# Mutating a minibinder against a glyoxalase

The target is the glyoxalase of Clostridioides mangenotii.

Target sequence: MKFSGSLISVKDINVSRTFYEDLFGLKVGFDFGINIGFDCGLSLQQDFDWLVGLNKEEIKYKTNNFELYFETEDLEGFIDRLKNYPDITILHDVKSYDWGQRVVRFYDLDWHIIEVGESMASIVRRFLKQGLSIQETADRSQHSIEFVKSCIE

Starting binder sequence: SENMTIEELEEYIEKQAKQLEYAAKGLEKLLEKVKNSDDPERNERMLSMAMRIFGIFKEKLEEAIEEYENQ

Here is the predicted structure of the unmutated complex.
């Protein structure tokens, strides 16, 4: 089995393309008008009901039953860009996990939950910069010593 | 939906044909990107996804034409 991507329902393909390009820096791989695929494997579908053979009323929004997960090297910079979208609904403000990762969750334009979190390498580098040893960083971040060493380079 | 009028089917077919034409142009642009790329894993993923969606768009048009011919 190979996971090859995801397809999400959007009401306005052009507005959603711009949203994902501008906010996440995604690159369009193909553009079929009402279907747009990004190089990363996320795709957008306007008229999703038509594509999959459902009635339009069967397409549900704000289902709160899945998320898209992204990692960033600059969470503060991302949050600043997110402020350019005042109509976006924040699910929760910045949250810290026990392994040191900070994340934020919000809804996209079509009410899909998006989680944006710090990359694992950035977490490790932050602990090392704070003066933790390689072993302390591995324990605190819940990653292997080998992974922690790989982040120093 | 089933039981479209013949006029509704004609309009639908025209819309689907234009949509498939646009998708064909998009596939052409993807092939140009693939030619200029040295990332085989990304190229395979993009081609596979794009060809699947193109096939679905084509199937939608074929189904509509079959329904029209059965009027």
């Amino acid at each position: 089995m190979k996971f090859s991507g995801s397809l999400i329902s959007v009401k306005d393909i052009n507005v959603s393309r711009t949203f994902y390009e501008d906010l996440f820096g995604l690159k369009v791989g193909f553009d079929f008008g009402i279907n747009i695929g990004f190089d990363c494997g996320l795709s957008l579908q306007q008229d999703f009901d038509w594509l999959v053979g459902l009635n339009k009323e069967e397409i549900k929004y704000k289902t709160n039953n899945f998320e898209l997960y992204f990692e960033t090297e600059d969470l503060e910079g991302f949050i600043d860009r997110l402020k350019n979208y005042p109509d976006i609904t924040i699910l929760h403000d910045v949250k810290s996990y026990d392994w040191g990762q900070r994340v934020v969750r919000f809804y996209d334009l079509d009410w899909h939950i998006i989680e944006v979190g710090e990359s694992m390498a950035s977490i490790v580098r932050r602990f090392l910069k704070q003066g933790l040893s390689i072993q302390e960083t591995a324990d605190r971040s819940q990653h292997s010593i080998e992974f922690v060493k790989s982040c120093i380079e | 939906s089933e039981n479209m009028t013949i006029e509704e089917l004609e309009e639908y077919i025209e819309k689907q044909a234009k949509q498939l034409e646009y998708a064909a142009k998009g596939l052409e642009k993807l092939l140009e990107k693939v030619k200029n790329s040295d990332d085989p894993e990304r190229n395979e993923r993009m081609l596979s996804m794009a060809m699947r969606i193109f096939g679905i768009f084509k199937e939608k048009l074929e189904e509509a034409i079959e329904e029209y011919e059965n009027q």

All structures and binding effects described here are computed, not measured.

## Variant 1

Mutating the binder with Q19→Y, M46→L and K60→I probably impairs binding relative to the starting design, our first baseline. Y19 gains a hydrogen bond to target D47, but L46 loses target F38. I60, lacking lysine's amine, gives up hydrogen bonds to the backbone of target W50 and L51, which may outweigh the gain.

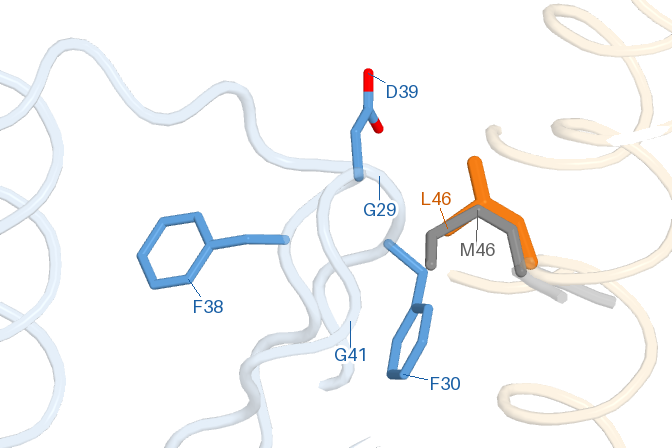
M46→L, with the old side chain gray, the new one orange, and target residues including G29, F38 and D39 blue. Only one of the repeated predictions is pictured each time, with dashes for its possible hydrogen bonds; only those that persist from model to model count as bonds in the text.

## Variant 2

With L30→Y, R45→Q and F57→Y on the binder, predicted affinity falls far below the baseline. No reliable complex emerges, so the new contacts are unknown. In the baseline, R45 hydrogen-bonds to the backbone of target D39, and F57 lies against target I34, W50 and L51, a nonpolar patch that may tolerate a hydroxyl poorly.

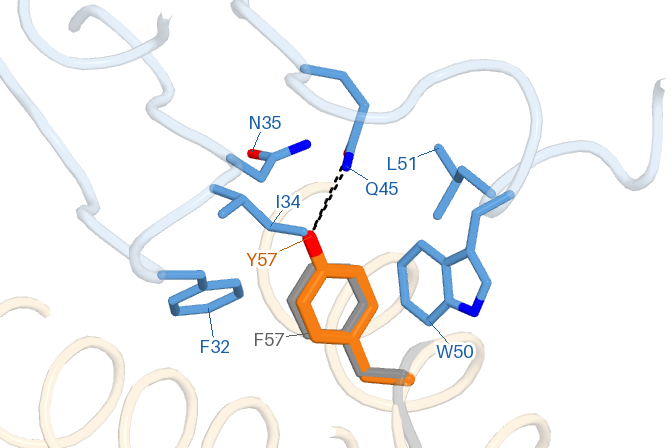
F57→Y beside target I34, W50 and L51.

## Variant 3

Under evaluation are M46→F, I56→Y and K60→D, and the result is a looser predicted binder than the baseline. F46 trades target F38 and D39 for F30. Y56 reaches target W50, but binder Y12 and Q16 lose it, and the short D60 loses target L51. The added rings may disturb how the helices sit.

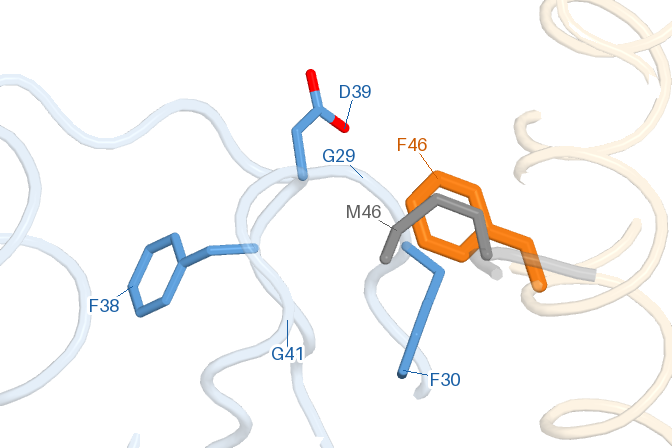
M46→F near target G29, F30, F38 and D39.

## Variant 4

Modeled here are M49→E and K60→I, which appear to impair binding. E49 keeps target F30 but loses G41, placing a charge beside an aromatic ring. I60 again forfeits the hydrogen bonds to the target backbone. Either change could account for the decline.

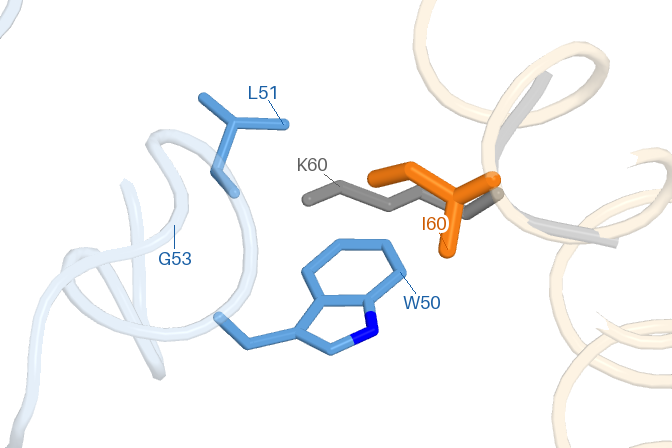
K60→I beside target W50, L51 and G53.

## Variant 5

As I read the prediction, Y22→L with K60→F is a loss for binding. L22 only grazes target D31, F32 and G33, where tyrosine rests firmly. F60 still meets target W50 and L51 but cannot hydrogen-bond to them, and binder I56 and F57 lose target L51. Nonpolar bulk seems a poor substitute for lysine's polar tip.

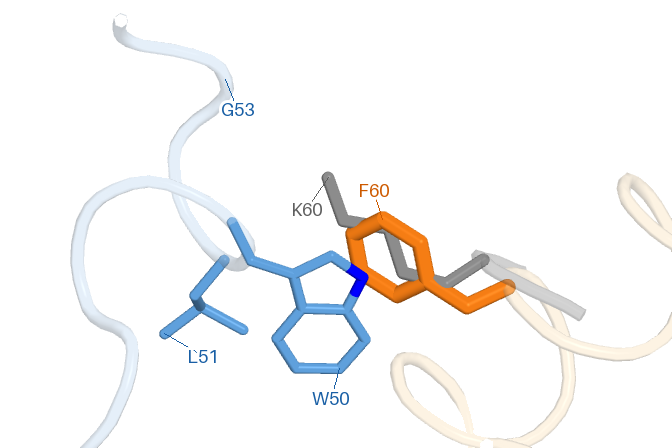
K60→F beside target W50, L51 and G53.

## Variant 6

Together, Y12→Q, A50→V and I53→M are predicted to impair binding severely. The binder cannot be placed with confidence, leaving the cause open. Baseline Y12 hydrogen-bonds to target W50, I53 touches target F32 and N35, and A50 sits against target F30 and F32, where a branched valine may not fit.

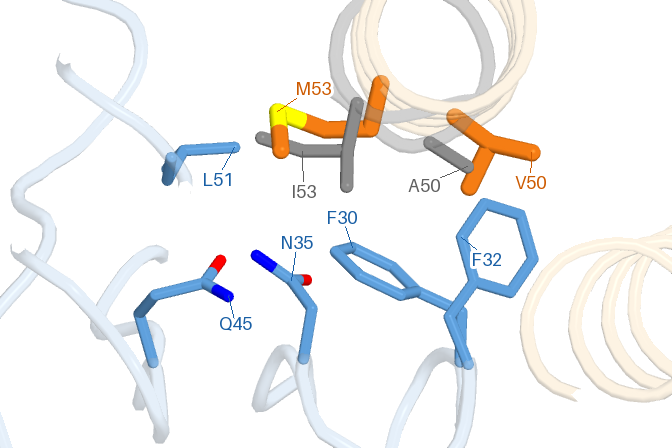
I53→M and A50→V near target F30, F32 and N35.

## Variant 7

The binder carries Q16→Y and F57→Y, and computed affinity drops sharply from the baseline. Both original residues touch target W50, from different helices. Tyrosines might crowd that tryptophan, but the modeled arrangement is too uncertain to show it.

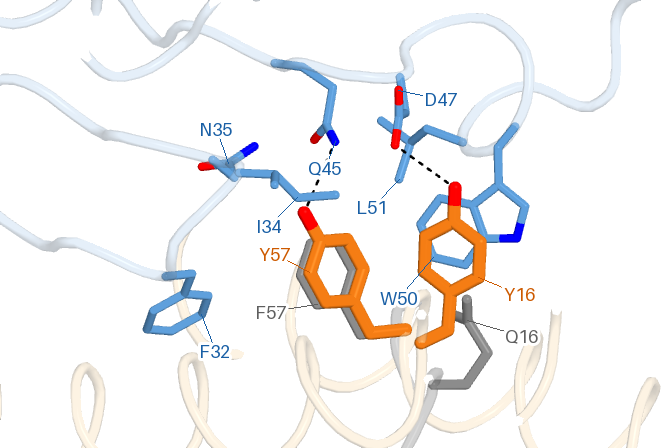
F57→Y and Q16→Y around target I34, W50 and L51.

## Variant 8

Testing Y12→A, L30→Y, R42→N and F57→L gives a binder expected to hold the target more loosely than the baseline. A12 loses target W50, and N42 replaces a salt bridge to target D39 with a backbone hydrogen bond. L57 keeps target W50 but trades I34 and L51 for F32. New contacts, including Y30 with target G29, apparently do not compensate.

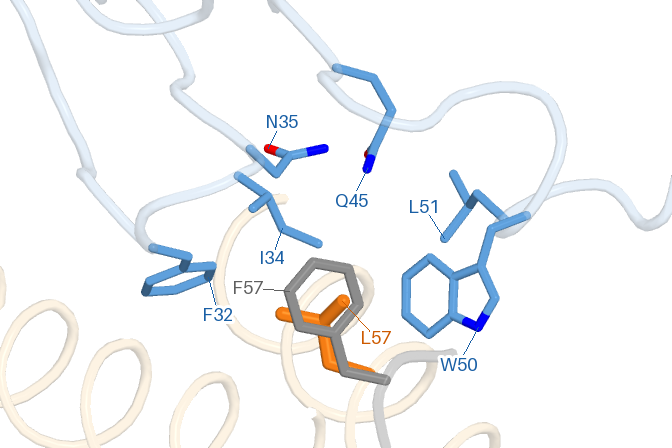
F57→L among target F32, I34, W50 and L51.

## Variant 9

This model combines M46→Q, A50→V, F57→M and K60→D, which appear to weaken binding greatly. It offers no trustworthy structure to inspect. All four sit on the second helix, and plausible costs include crowding target F30 and F32 with V50 and taking the F57 ring away from target W50.

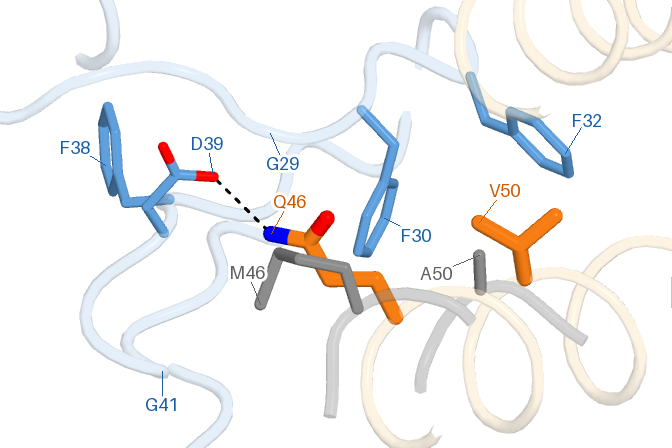
M46→Q and A50→V near target G29, F30, F32 and D39.

## Variant 10

I read Q16→S, Q19→Y and L31→I as a predicted gain for binding. S16 adds a hydrogen bond to target W50, although binder Y12 loses its own. Where Q19 touches only target I34, Y19 also reaches W50 and hydrogen-bonds to D47, so its ring and hydroxyl both seem useful. I31, like the leucine before it, makes no lasting target contact. All three enter the baseline, their separate shares unknown.

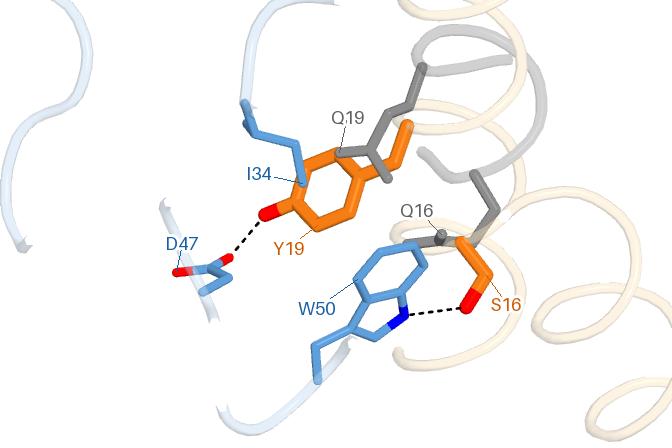
Q19→Y and Q16→S beside target I34, D47 and W50.

## Variant 11

Adding Y12→L, Y22→V, M46→L and I53→M probably improves binding, according to the model. The mutated residues do not explain why: L12 and V22 only skim the target, L46 loses target D39, and M53 keeps target F32 and N35 but loses F30. However, binder M49, F54 and F57 gain target F30, F32 and N35 respectively, suggesting that the second helix settles better. All four mutations carry forward.

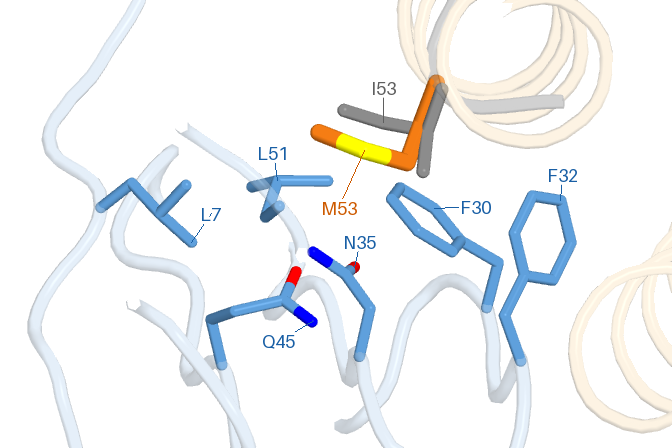
I53→M near target F30, F32 and N35.

## Variant 12

With A23→F and G26→K on the binder, predicted affinity is much lower than the baseline's. Both new side chains touch target F32, but binder M53 and Y-free F54 lose that ring, and A50 loses target F30. Enlarging these small first-helix residues likely pushes the second helix away from its partners.

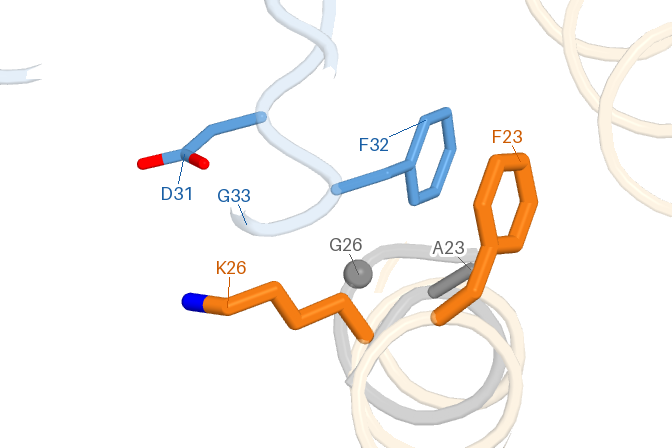
G26→K and A23→F beside target D31, F32 and G33.

## Variant 13

Next come G26→D, R45→A and F57→Y, yielding a far looser predicted binder than the baseline. Its position on the target is unresolved. Alanine cannot reproduce arginine's hydrogen bond to the backbone of target D39, D26 may repel target D31, and Y57 again brings a hydroxyl toward a largely nonpolar patch.

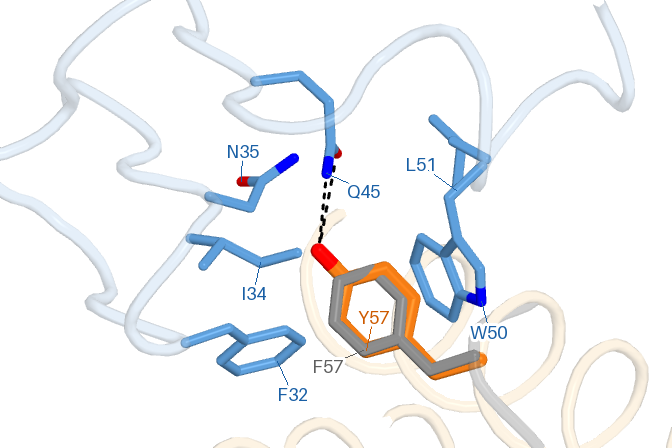
F57→Y beside target I34, N35, W50 and L51.

## Variant 14

Modeling A23→L, R42→E, L46→I and F57→L suggests heavily impaired binding, with no dependable complex. The old contacts offer possible reasons: leucine needs more room than A23 against target F32, and glutamate replaces the salt bridge to target D39 with a like charge.

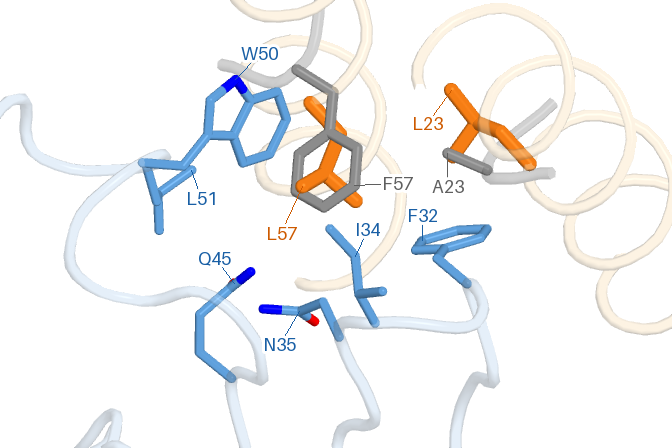
F57→L and A23→L near target F32, I34 and W50.

## Variant 15

By my reading, R42→L with F54→Y is a computed gain for binding. L42 gives up the salt bridge but rests against target D39, while Y54 preserves the aromatic contact with target F32. Binder K33 gains hydrogen bonds to the backbone of target V28 and G29. Salt bridges often contribute little when exposed to water, so this may be a favorable exchange. Both mutations join the baseline.

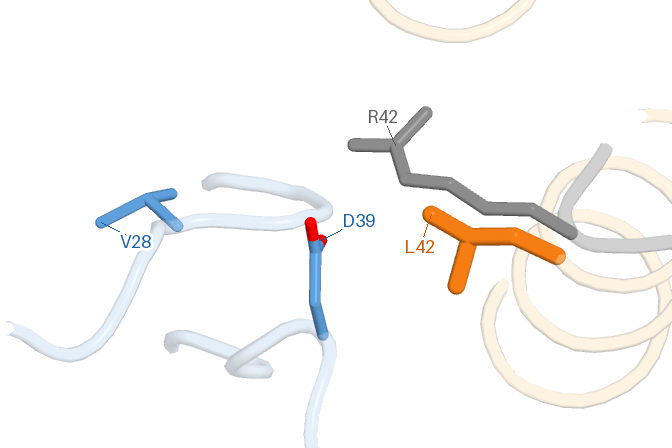
R42→L near target V28 and D39.

## Variant 16

The binder takes S16→E, L27→K, L42→E and R45→K, and expected affinity ends up far below the baseline. The new contacts cannot be assigned reliably. Charges replace neutral residues that face target W50, F32 and D39, so the cost may come from burying charge against rings or from pairing two acids.

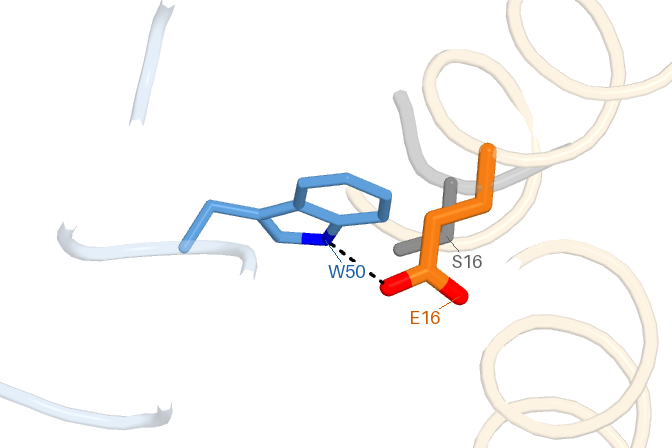
S16→E beside target W50.

## Variant 17

Evaluating S16→V, R45→K and I56→M gives a looser predicted binder than the baseline. V16 touches target W50 but has no hydroxyl to hydrogen-bond with it. K45 bonds to the target backbone at C40 instead of D39, and binder K33 loses its bond to target G29 while gaining a salt bridge to D39. M56, like isoleucine, only brushes target L51, so the altered hydrogen bonds seem the likelier cause.

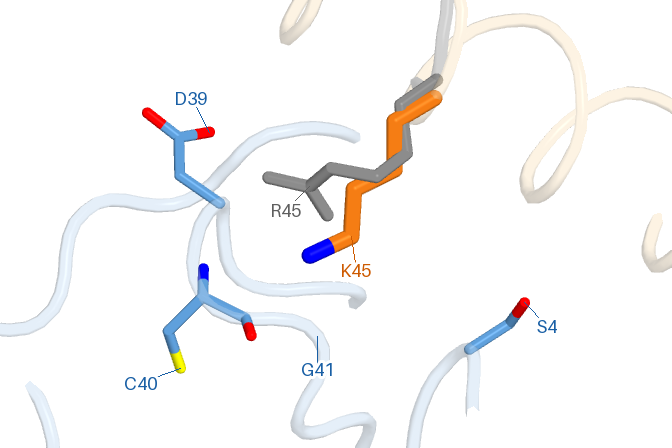
R45→K near target S4, D39, C40 and G41.

## Variant 18

The mutations modeled are S16→T, A23→S, L27→M and A50→M, and they appear to impair binding greatly. The first three keep their target partners. M50 retains target F32 but loses F30, and binder F57 loses target N35. Crowding by M50 is plausible, though these modest contact changes do not fully explain so large a drop.

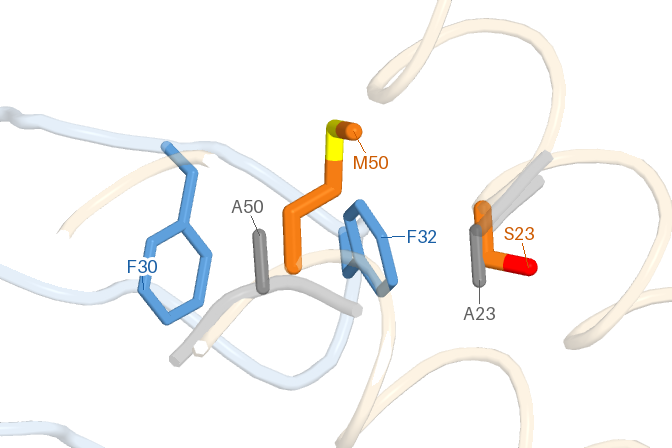
A50→M and A23→S beside target F30 and F32.

## Variant 19

I take L12→R, A23→N, L27→Q and A50→I to be a large predicted loss. No convincing bound arrangement is found. Baseline A23, L27 and A50 all touch target F32, and polar amides and a bulky isoleucine probably suit that ring less well.

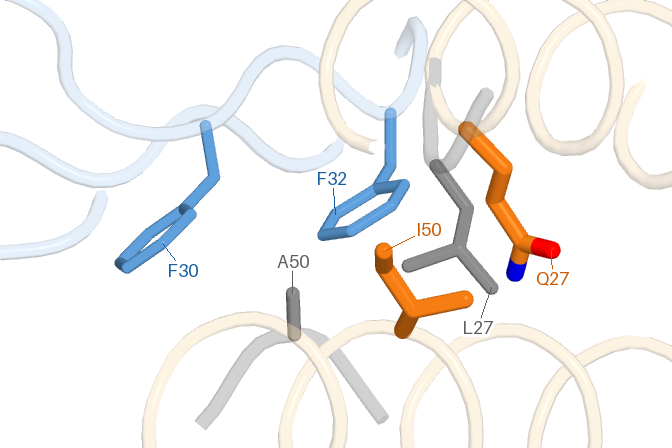
A50→I and L27→Q beside target F30 and F32.

## The final design and what the target favors

The best design is variant 15, predicted to bind far better than the start. It carries Y12→L, Q16→S, Q19→Y, Y22→V, L31→I, R42→L, M46→L, I53→M and F54→Y, and its interface is modeled with confidence.

Final binder sequence: SENMTIEELEELIEKSAKYLEVAAKGLEKLIEKVKNSDDPELNERLLSMAMRMYGIFKEKLEEAIEEYENQ

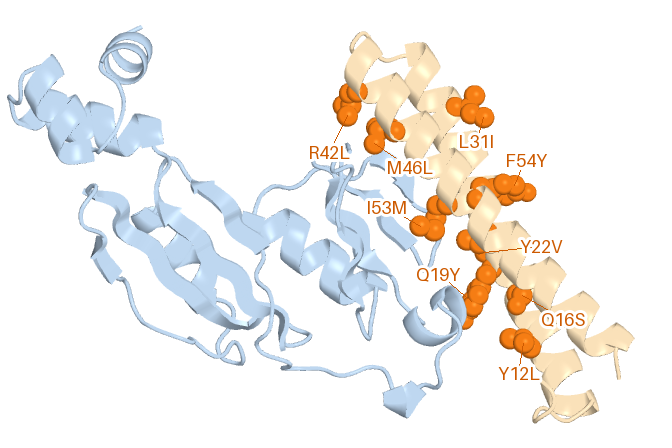
The final complex, with the target pale blue, the binder pale orange, and side chains that differ from the start as orange spheres.

Around target F30 and F32, the predictions favor a close, largely nonpolar fit: alanine at binder positions 23 and 50 and glycine at 26, with L27, M53 and Y54 against the F32 ring. Around target I34, D47, W50 and L51, they favor phenylalanine at binder position 57, supported by hydrogen bonds from S16, Y19 and K60. Near target V28, G29 and D39, they favor binder K33 and R45 as long donors to the backbone, with leucines at 42 and 46. The salt bridge from binder position 42 appears dispensable.

The predictions argue against enlarging binder A23, G26 or A50, making L27 polar, or replacing R45, K60 or F57, the last especially with tyrosine. Because every variant combines mutations, these preferences are inferred from recurring patterns rather than isolated effects.